Biochemist: The target is a putative DNA-binding protein from Brevibacillus.

Target sequence: MILLETVGQRIRKLRKANNWTQEQFANRVNVSPQKVSNWERDYTSPSVEDIARIAQICNTESDYILTGRTSPLTSSAKSDKHLSEFENLFFFELDKLSEEDKKKALEHVRYLRYIAEQQK

Starting antibody Fv, with heavy (H:) and light (L:) chains each numbered sequentially: VH: QVQLQESGPGLVKPSETLSLTCTVSGGPVSGNLKSWIRQPPGKGLEWIGYITASERTSYNPSLKSRVTISVDTAKNQFSLNLNSVTAADTAVYYCARFEEEDGPNPGETIFTVVWGQGTPVTVSS VL: DIVMTQSPLSLPVTPGEPASMSCRSSQSLLDDDGNEVLDWYLQKPGQSPQLLIYLASKRASGVSDRFSGSGSGTNFTLKISRVEAEDVGVYYCMQSVNDVETFGPGTKVDIK

Modelled complex:
């Protein structure tokens, strides 16, 4: 039986590896200490922006935080130049998901779009 | 603002399975801690279990062999199944969800728990 | 398993005066990150419970500053600085220090 580590457990490992308290880590990531605590307890999930910033602060990759797997050593540098940095990260992470998980991600995007349409 | 509503049968026969559903509105069902709590008539609150943001479950040890909590993202619901009920399972059943809200200062986050209204369930022949 | 007790079980109060109640756990509620994982809930008559205090001392969204929580380890206190009529109800403490949650038996607050 394989025990799956949560995103929050990986964040806690990265924080502990740097000998940071939850407050010190939160200050570096620019979030409240309570938000870090909630990620680590698996009460909430960090946003894509939060994950990117954690990866930068901890000198690791967003793919490790999201999945526990290392990214391929060399990805193609020829991403679409017109995409934002966040869009490039999003597609990079999406490409690493199983087809089932890609469908889950798509469902969430559709829900957010539905909500956005309700506002007009 | 997230809102929760329980639904399900109010009367269940002994030995059958109690199935309740909590419908989430105002936000996606995934990504937050979601809980079931019950309250027998005239008694205190009893935690049944939760399902976390990453969909890990934890259950009250006294109920663990009979309880399943699950999420249906397509319907934006989470559910409780309690097998082999007896009269001791008669209670008001609540769903609840951990929520983050914006604080008064930029970048601040404060927390609360949103509860459903509760649904009474009677286990009787 | 962690046993939660509360005292008093019944607390008559007078509006305008302070009130205090206690929660005790059979084991320490301090987690590895220094948090005291103890919450307080109020259930007003005929209503669903509402969160008042989380992590022993932090007020939840929308909760009056008349409510304050304190304590550490196995002993915790909820105080109301000035009781109001709408404070009537049952106050539950709840621990969640290990992936299992446990409510205390409740303190019923009523007007004298």
């Amino acid at each position: 039986m394989i025990l799956l580590e949560t995103v929050g457990q990986r964040i806690r490992k990265l924080r502990k590896a740097n000998n940071w308290t939850q407050e010190q880590f939160a200050n570096r990531v620019n979030v409240s200490p309570q938000k870090v605590s909630n990620w680590e307890r698996d009460y909430t999930s960090p946003s894509v922006e939060d994950i990117a910033r954690i990866a930068q602060i901890c000198n690791t990759e967003s793919d490790y935080i999201l999945t526990g797997r290392t990214s391929p050593l060399t990805s193609s540098a020829k991403s679409d130049k017109h995409l934002s940095e966040f869009e490039n990260l999003f597609f990079f992470e999406l490409d690493k998901l199983s087809e089932e998980d890609k469908k889950k991600a798509l469902e969430h995007v559709r829900y957010l779009r539905y909500i956005a349409e309700q506002q007009k | 603002q997230v809102q929760l509503q329980e639904s399900g049968p109010g009367l269940v026969k002994p030995s059958e399975t109690l199935s309740l559903t909590c419908t989430v509105s105002g936000g996606p069902v995934s990504g937050n801690l979601k809980s079931w709590i019950r309250q027998p008539p005239g008694k205190g609150l009893e935690w049944i279990g939760y399902i976390t943001a990453s969909e890990r479950t934890s259950y009250n040890p006294s109920l663990k062999s009979r309880v399943t909590i699950s999420v249906d993202t397509a319907k934006n619901q989470f559910s409780l199944n309690l097998n082999s009920v007896t009269a001791a399972d008669t209670a008001v059943y609540y769903c609840a969800r951990f929520e983050e809200e914006d604080g008064p200062n930029p970048g601040e986050t404060i927390f609360t728990v949103v509860w459903g209204q509760g649904t009474p369930v009677t286990v009787s022949s | 398993d962690i046993v939660m007790t509360q005292s008093p079980l019944s607390l008559p109060v007078t509006p305008g005066e302070p009130a205090s109640m206690s929660c005790r756990s059979s084991q320490s509620l301090l987690d590895d990150d220094g948090n005291e994982v103890l919450d307080w809930y109020l259930q007003k008559p005929g209503q669903s419970p509402q969160l008042l205090i989380y992590l022993a001392s932090k007020r939840a969204s929308g909760v009056s500053d008349r409510f304050s929580g304190s304590g550490s380890g196995t002993n915790f206190t909820l105080k109301i600085s000035r009781v109001e009529a709408e404070d009537v109800g049952v106050y539950y403490c709840m621990q969640s220090v290990n992936d299992v949650e446990t409510f205390g038996p409740g303190t019923k607050v009523d007007i004298k």

Structural biologist: The structures and binding effects here are all computed rather than measured.

Biochemist: Rank L:E101H against the starting design: which is predicted to bind more strongly?

Structural biologist: The variant appears stronger, so the swap stays. The contacts don't explain why. This CDR-L3 position only grazes target Y43 as either glutamate or histidine, and L:D33 even loses its salt bridge to target K16.

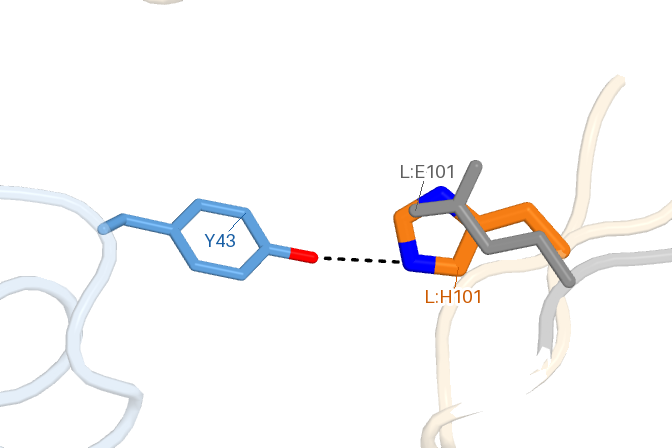
L:E101H beside target Y43, with the old side chain gray, the new one orange and target residues blue. Only one of the repeated predictions is pictured each time, with dashes for its possible hydrogen bonds; some don't hold up in repeat predictions, and the text doesn't count them.

Biochemist: Is predicted binding worse or better with H:F98V/H:F111W?

Structural biologist: Far worse, so both are dropped. In CDR-H3, H:F98 lies against target N38, Y43 and T44, whereas valine hardly reaches Y43. H:F111 touches target Q34, but tryptophan meets Y43 instead. Losing the broad ring at H:98 may be costly, though either swap could be responsible.

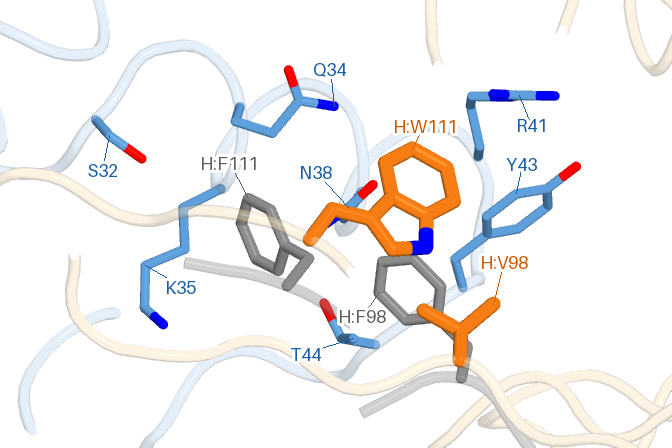
H:F98V/H:F111W with target Q34, N38, Y43 and T44.

Biochemist: Up, down or flat: modelled binding after H:R56G/L:D33P?

Structural biologist: Sharply down, and neither is kept. H:R56 in CDR-H2 hydrogen-bonds to the backbone of target L4 and rests against T6; glycine holds no steady contact. In CDR-L1, proline keeps L:D33's contact with target Q22 but gives up its salt bridges to R12 and R15. Both losses could matter.

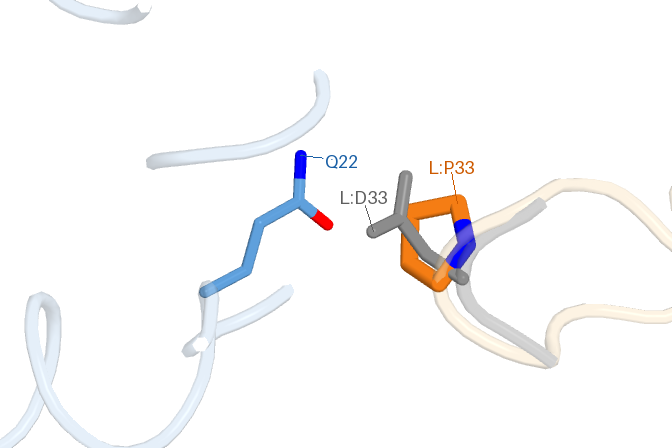
L:D33P near target Q22, with the old binder laid onto the new pose.

Biochemist: Is H:F111Q/L:D32E predicted to bind more tightly than the best design so far?

Structural biologist: Yes, and both swaps carry forward. Glutamine at H:111 stays against target Q34 and adds a hydrogen bond that phenylalanine cannot make. In CDR-L1, L:D32 only brushes target R12, while the longer glutamate forms salt bridges with R12 and K16. Both suit these polar helices, so the credit can't be divided.

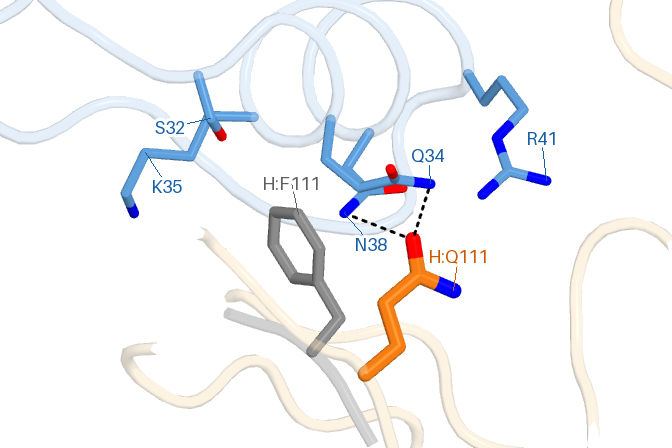
H:F111Q with target Q34, K35 and N38.

Biochemist: Would H:A53I strengthen the modelled grip?

Structural biologist: No, it weakens it, so alanine stays. This CDR-H2 residue keeps its backbone hydrogen bond to target D42 and its contacts with D42 and T44. Isoleucine also reaches S45, but H:G31 loses its backbone bond to that residue. The extra bulk may disturb the close backbone pairing, despite light-chain gains at target Q22 and Q34.

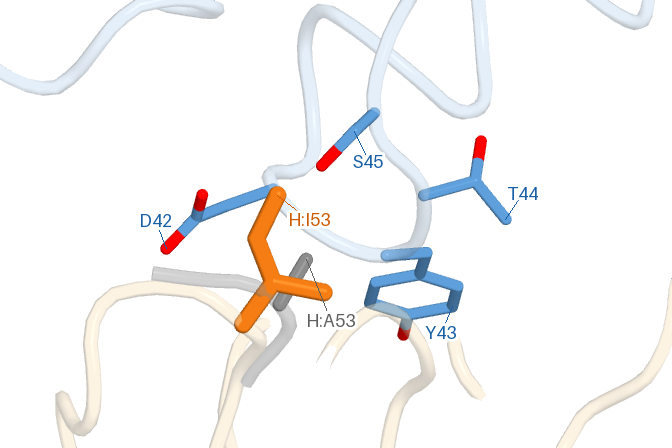
H:A53I beside target D42, Y43, T44 and S45.

Biochemist: True or false: L:D33N/L:N35T is expected to favor binding.

Structural biologist: False; it is strongly disfavored and set aside. Asparagine at L:33 hydrogen-bonds to target Q22 but loses the salt bridges to R12 and R15. L:N35, also in CDR-L1, skims target Q22 and S37, and threonine makes no lasting contact. H:Q111 loses its bond to target Q34 too. The missing charge is a likely cause, although it isn't tested alone.

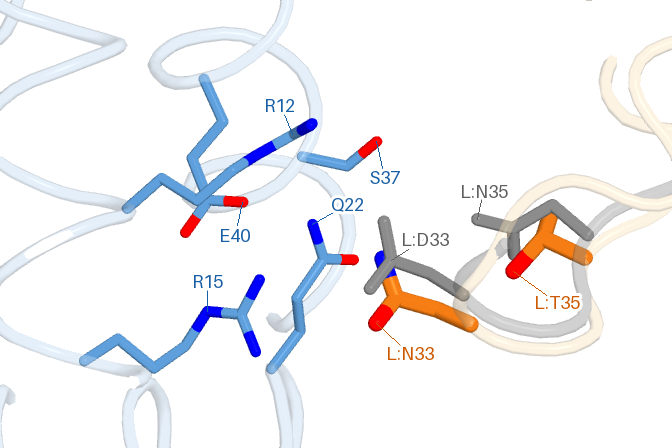
L:D33N/L:N35T with target R12, R15, Q22, S37 and E40.

Biochemist: Which ranks higher for predicted binding, H:G107P/L:Y54F or the best design so far?

Structural biologist: They look equivalent, so the pair isn't adopted. H:G107 in CDR-H3 grazes target S32, while proline settles against N30 and V31. Framework position L:54 goes from slight to closer contact with target Q34. However, H:T109 loses its contact with Q34 and H:Q111 its hydrogen bond there, perhaps cancelling the gains.

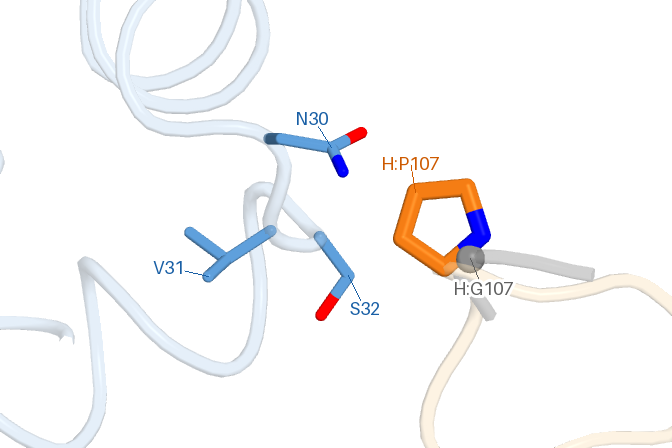
H:G107P near target N30, V31 and S32, with the old binder laid onto the new pose.

Biochemist: Does H:L33V/H:T52V make predicted binding worse or better?

Structural biologist: Much worse, and both are discarded. H:L33 in CDR-H1 lies against target Y43 and pairs with its backbone, while H:T52 in CDR-H2 hydrogen-bonds to target D42. Valine is shorter than leucine and lacks threonine's hydroxyl, so either could loosen the hold on this loop. The variant has no reliable placement, so its contacts are unknown.

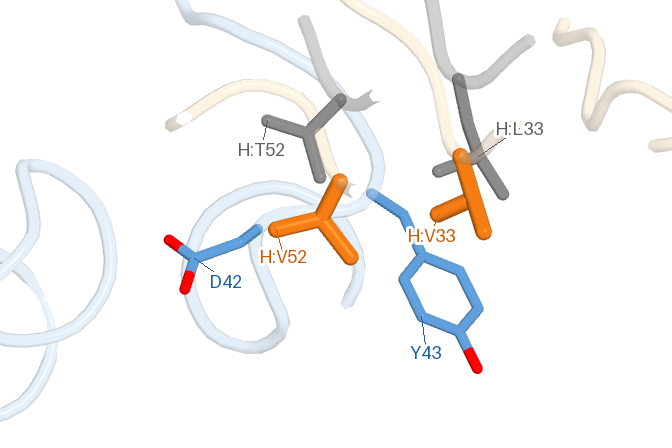
H:L33V/H:T52V with target D42 and Y43.

Biochemist: After H:S54D, is computed binding up, down or flat?

Structural biologist: Down, so serine remains. H:S54 in CDR-H2 hydrogen-bonds to target D42 through both backbone and side chain. Aspartate instead touches target T6 and V7 and bonds to V7's backbone. That apparently fails to repay losing the D42 bonds and putting a negative charge beside it.

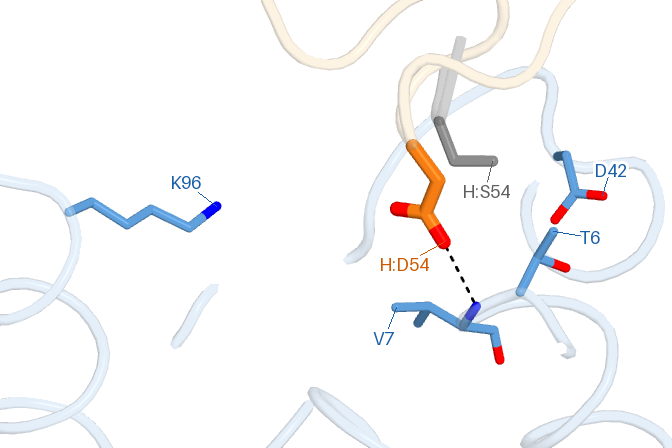
H:S54D with target T6, V7 and D42.

Biochemist: Does H:G107N/L:V37H bind more tightly in the predictions?

Structural biologist: Yes, and this becomes the best design so far. Like proline, asparagine at H:107 reaches target N30 and V31, but it also hydrogen-bonds to N30. In CDR-L1, L:V37 scarcely meets target R41, whereas histidine lies against it and forms a hydrogen bond. Either new polar contact could account for the gain.

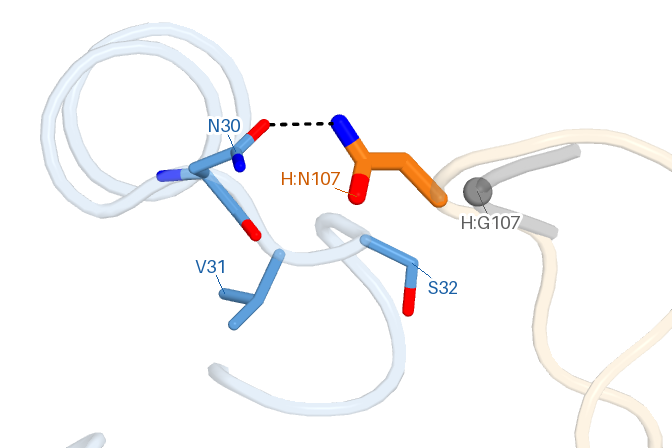
H:G107N with target N30, V31 and S32.

Biochemist: Would H:T52D/H:T109V be expected to strengthen the grip?

Structural biologist: No, it weakens it greatly, and neither is retained. H:52 trades its hydrogen bond to target D42 for a nearby like charge. H:T109 in CDR-H3 bonds to target S32 and Q34, but valine just touches K35. The pose shifts, and H:A53, H:S54 and H:R56 also lose contacts. This design can't separate the swaps.

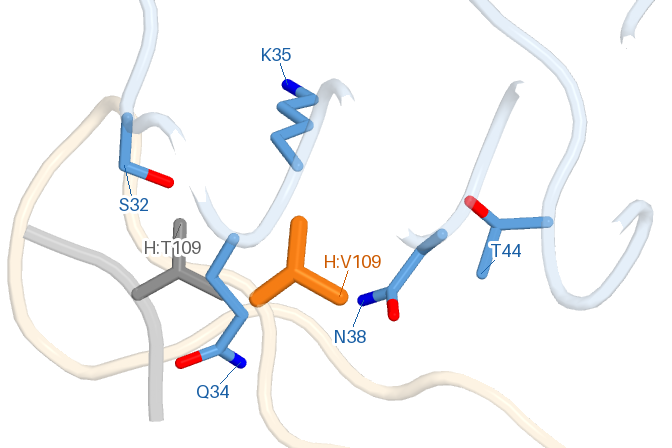
H:T109V with target S32, Q34, K35 and N38.

Biochemist: True or false: H:T52D alone would favor predicted binding.

Structural biologist: False; it disfavors it heavily, so threonine stays. No trustworthy pose emerges. I infer that replacing a hydrogen-bond donor with an acid beside target D42 is costly in this setting, and it could explain the previous result.

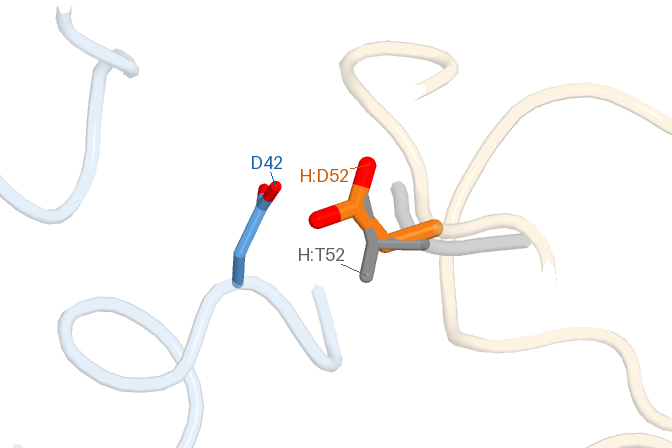
H:T52D near target D42, with the variant laid onto the earlier design's pose.

Biochemist: Now rank H:T109V alone against the best design so far.

Structural biologist: Their predicted binding is about equal, so nothing changes. Valine touches target S32 but loses threonine's hydrogen bonds to S32 and Q34, and H:E100 loses its bond to target T44. The H:109 hydroxyl seems dispensable, which again points to H:T52D in the paired design.

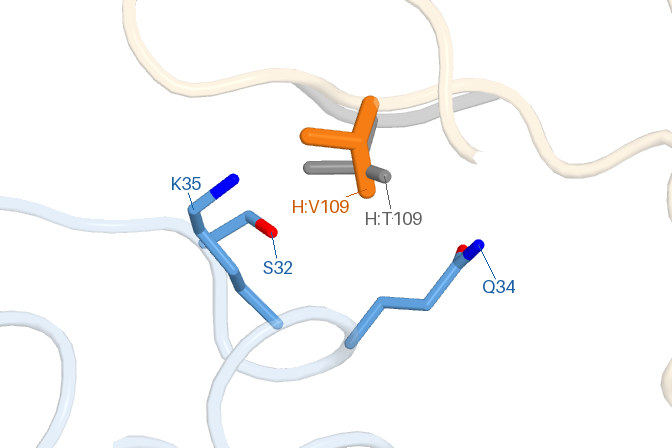
H:T109V near target S32, Q34 and K35, with the old binder laid onto the new pose.

Biochemist: Is modelled binding worse or better with H:N32R/H:T52D?

Structural biologist: Neither; it is about the same, and the pair isn't taken up. H:N32 in CDR-H1 brushes target Y43 and T44, while arginine rests against T44. H:D52 touches target D42, still with a like charge and no hydrogen bond. Arginine might offset the added acid, but the contacts don't explain why H:T52D is tolerated here.

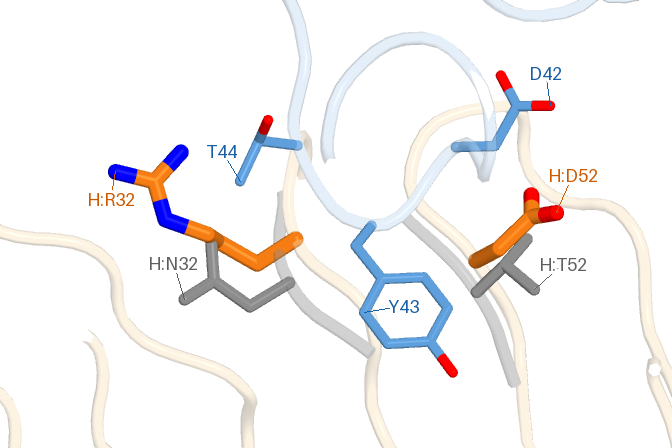
H:N32R/H:T52D with target D42, Y43 and T44.

Biochemist: Up, down or flat: predicted binding with H:R56G alone?

Structural biologist: Steeply down, so arginine is kept. It lies along target L3 and T6 and bonds to the backbone of L4. Glycine has no side chain to do that, and the variant finds no dependable pose. Reaching the target's N-terminal loop therefore seems important. This swap may also explain the H:R56G/L:D33P result, leaving proline's effect unknown.

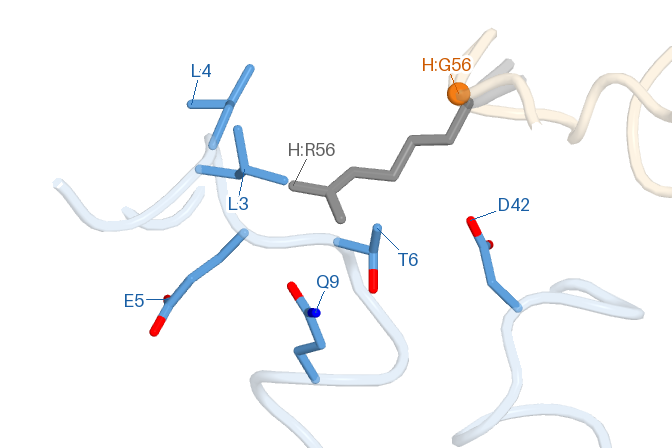
H:R56G near target L3, L4 and T6, with the variant laid onto the earlier design's pose.

Biochemist: Is H:N32R by itself predicted to bind more tightly?

Structural biologist: No, binding is far weaker, and asparagine stays. Its light contacts with target Y43 and T44 don't explain that, and the variant's pose is too uncertain to read. H:N32R and H:T52D are each harmful alone yet neutral together, so their opposite charges may compensate for each other.

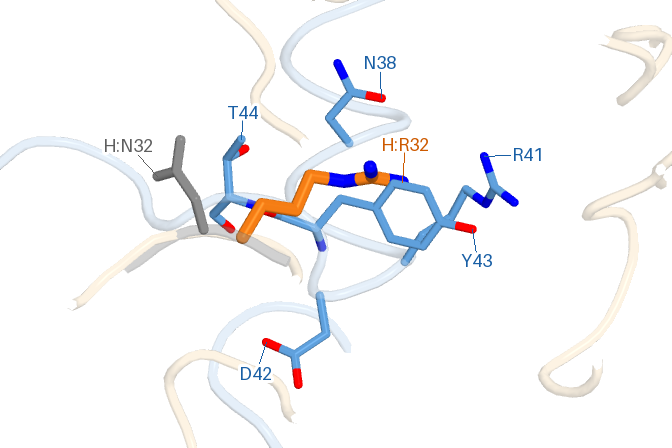
H:N32R near target R41, D42, Y43 and T44, with the variant laid onto the earlier design's pose.

Biochemist: Would H:D102E strengthen the computed grip?

Structural biologist: No, it stays roughly where it was, and the swap isn't kept. H:D102 in CDR-H3 only skims target K35, and glutamate makes no steady contact. The charge is unchanged, and there is probably little to lose here.

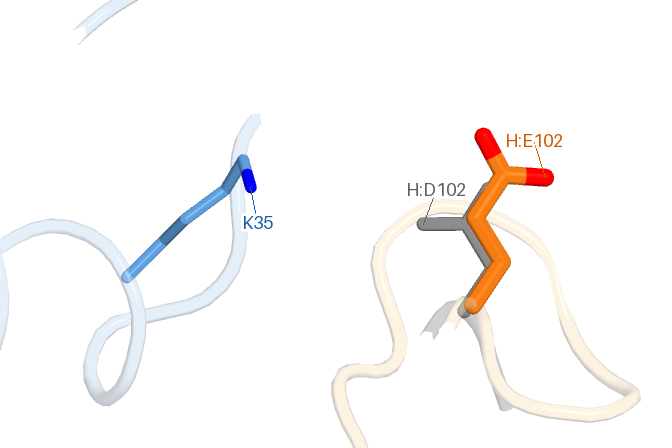
H:D102E near target K35.

Biochemist: Which design is best overall?

Structural biologist: The one carrying H:G107N/H:F111Q/L:D32E/L:V37H/L:E101H. It is predicted to bind far better than the start, with a confidently modelled interface in which L:H101 hydrogen-bonds to target Y43.

Final sequence: VH: QVQLQESGPGLVKPSETLSLTCTVSGGPVSGNLKSWIRQPPGKGLEWIGYITASERTSYNPSLKSRVTISVDTAKNQFSLNLNSVTAADTAVYYCARFEEEDGPNPNETIQTVVWGQGTPVTVSS VL: DIVMTQSPLSLPVTPGEPASMSCRSSQSLLDEDGNEHLDWYLQKPGQSPQLLIYLASKRASGVSDRFSGSGSGTNFTLKISRVEAEDVGVYYCMQSVNDVHTFGPGTKVDIK

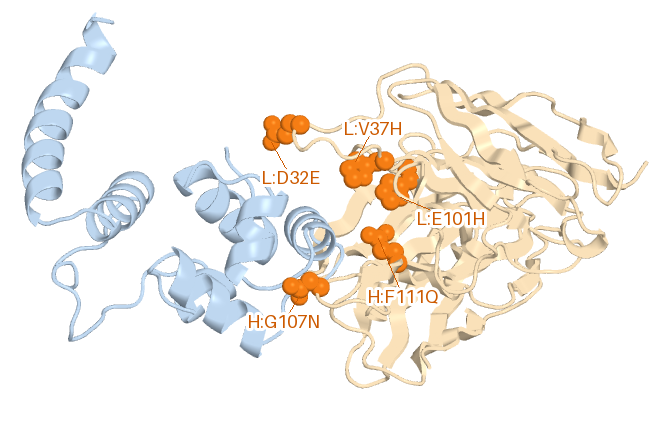
The final complex, with the target pale blue, the binder pale orange and side chains that differ from the start as orange spheres.

Biochemist: What does this target want from a binder?

Structural biologist: The predictions favor a close fit to the target loop from D42 to S45. H:G31, H:L33 and H:A53 pair with its backbone, and H:53 does better as alanine than isoleucine. Neutral hydroxyls at H:52 and H:54 suit target D42, while the long H:R56 reaches the N-terminal loop. H:F98 covers target Y43 and T44, and H:E100 forms a salt bridge with K35, though neither is tested alone.

With less certainty, since these swaps come in pairs, they favor acids at L:32 and L:33 facing target R12, R15 and K16. They likewise favor hydrogen-bonding side chains at H:107 for target N30, H:111 for Q34 and N38, and L:37 for R41. Histidine is preferred to glutamate at L:101, while H:102 and H:109 tolerate conservative swaps.

They argue against an uncompensated acid beside target D42, arginine alone at H:32, and removing the side chain at H:56. Shrinking H:L33 or H:F98 and neutralizing L:D33 also look risky, although those swaps appear only alongside others.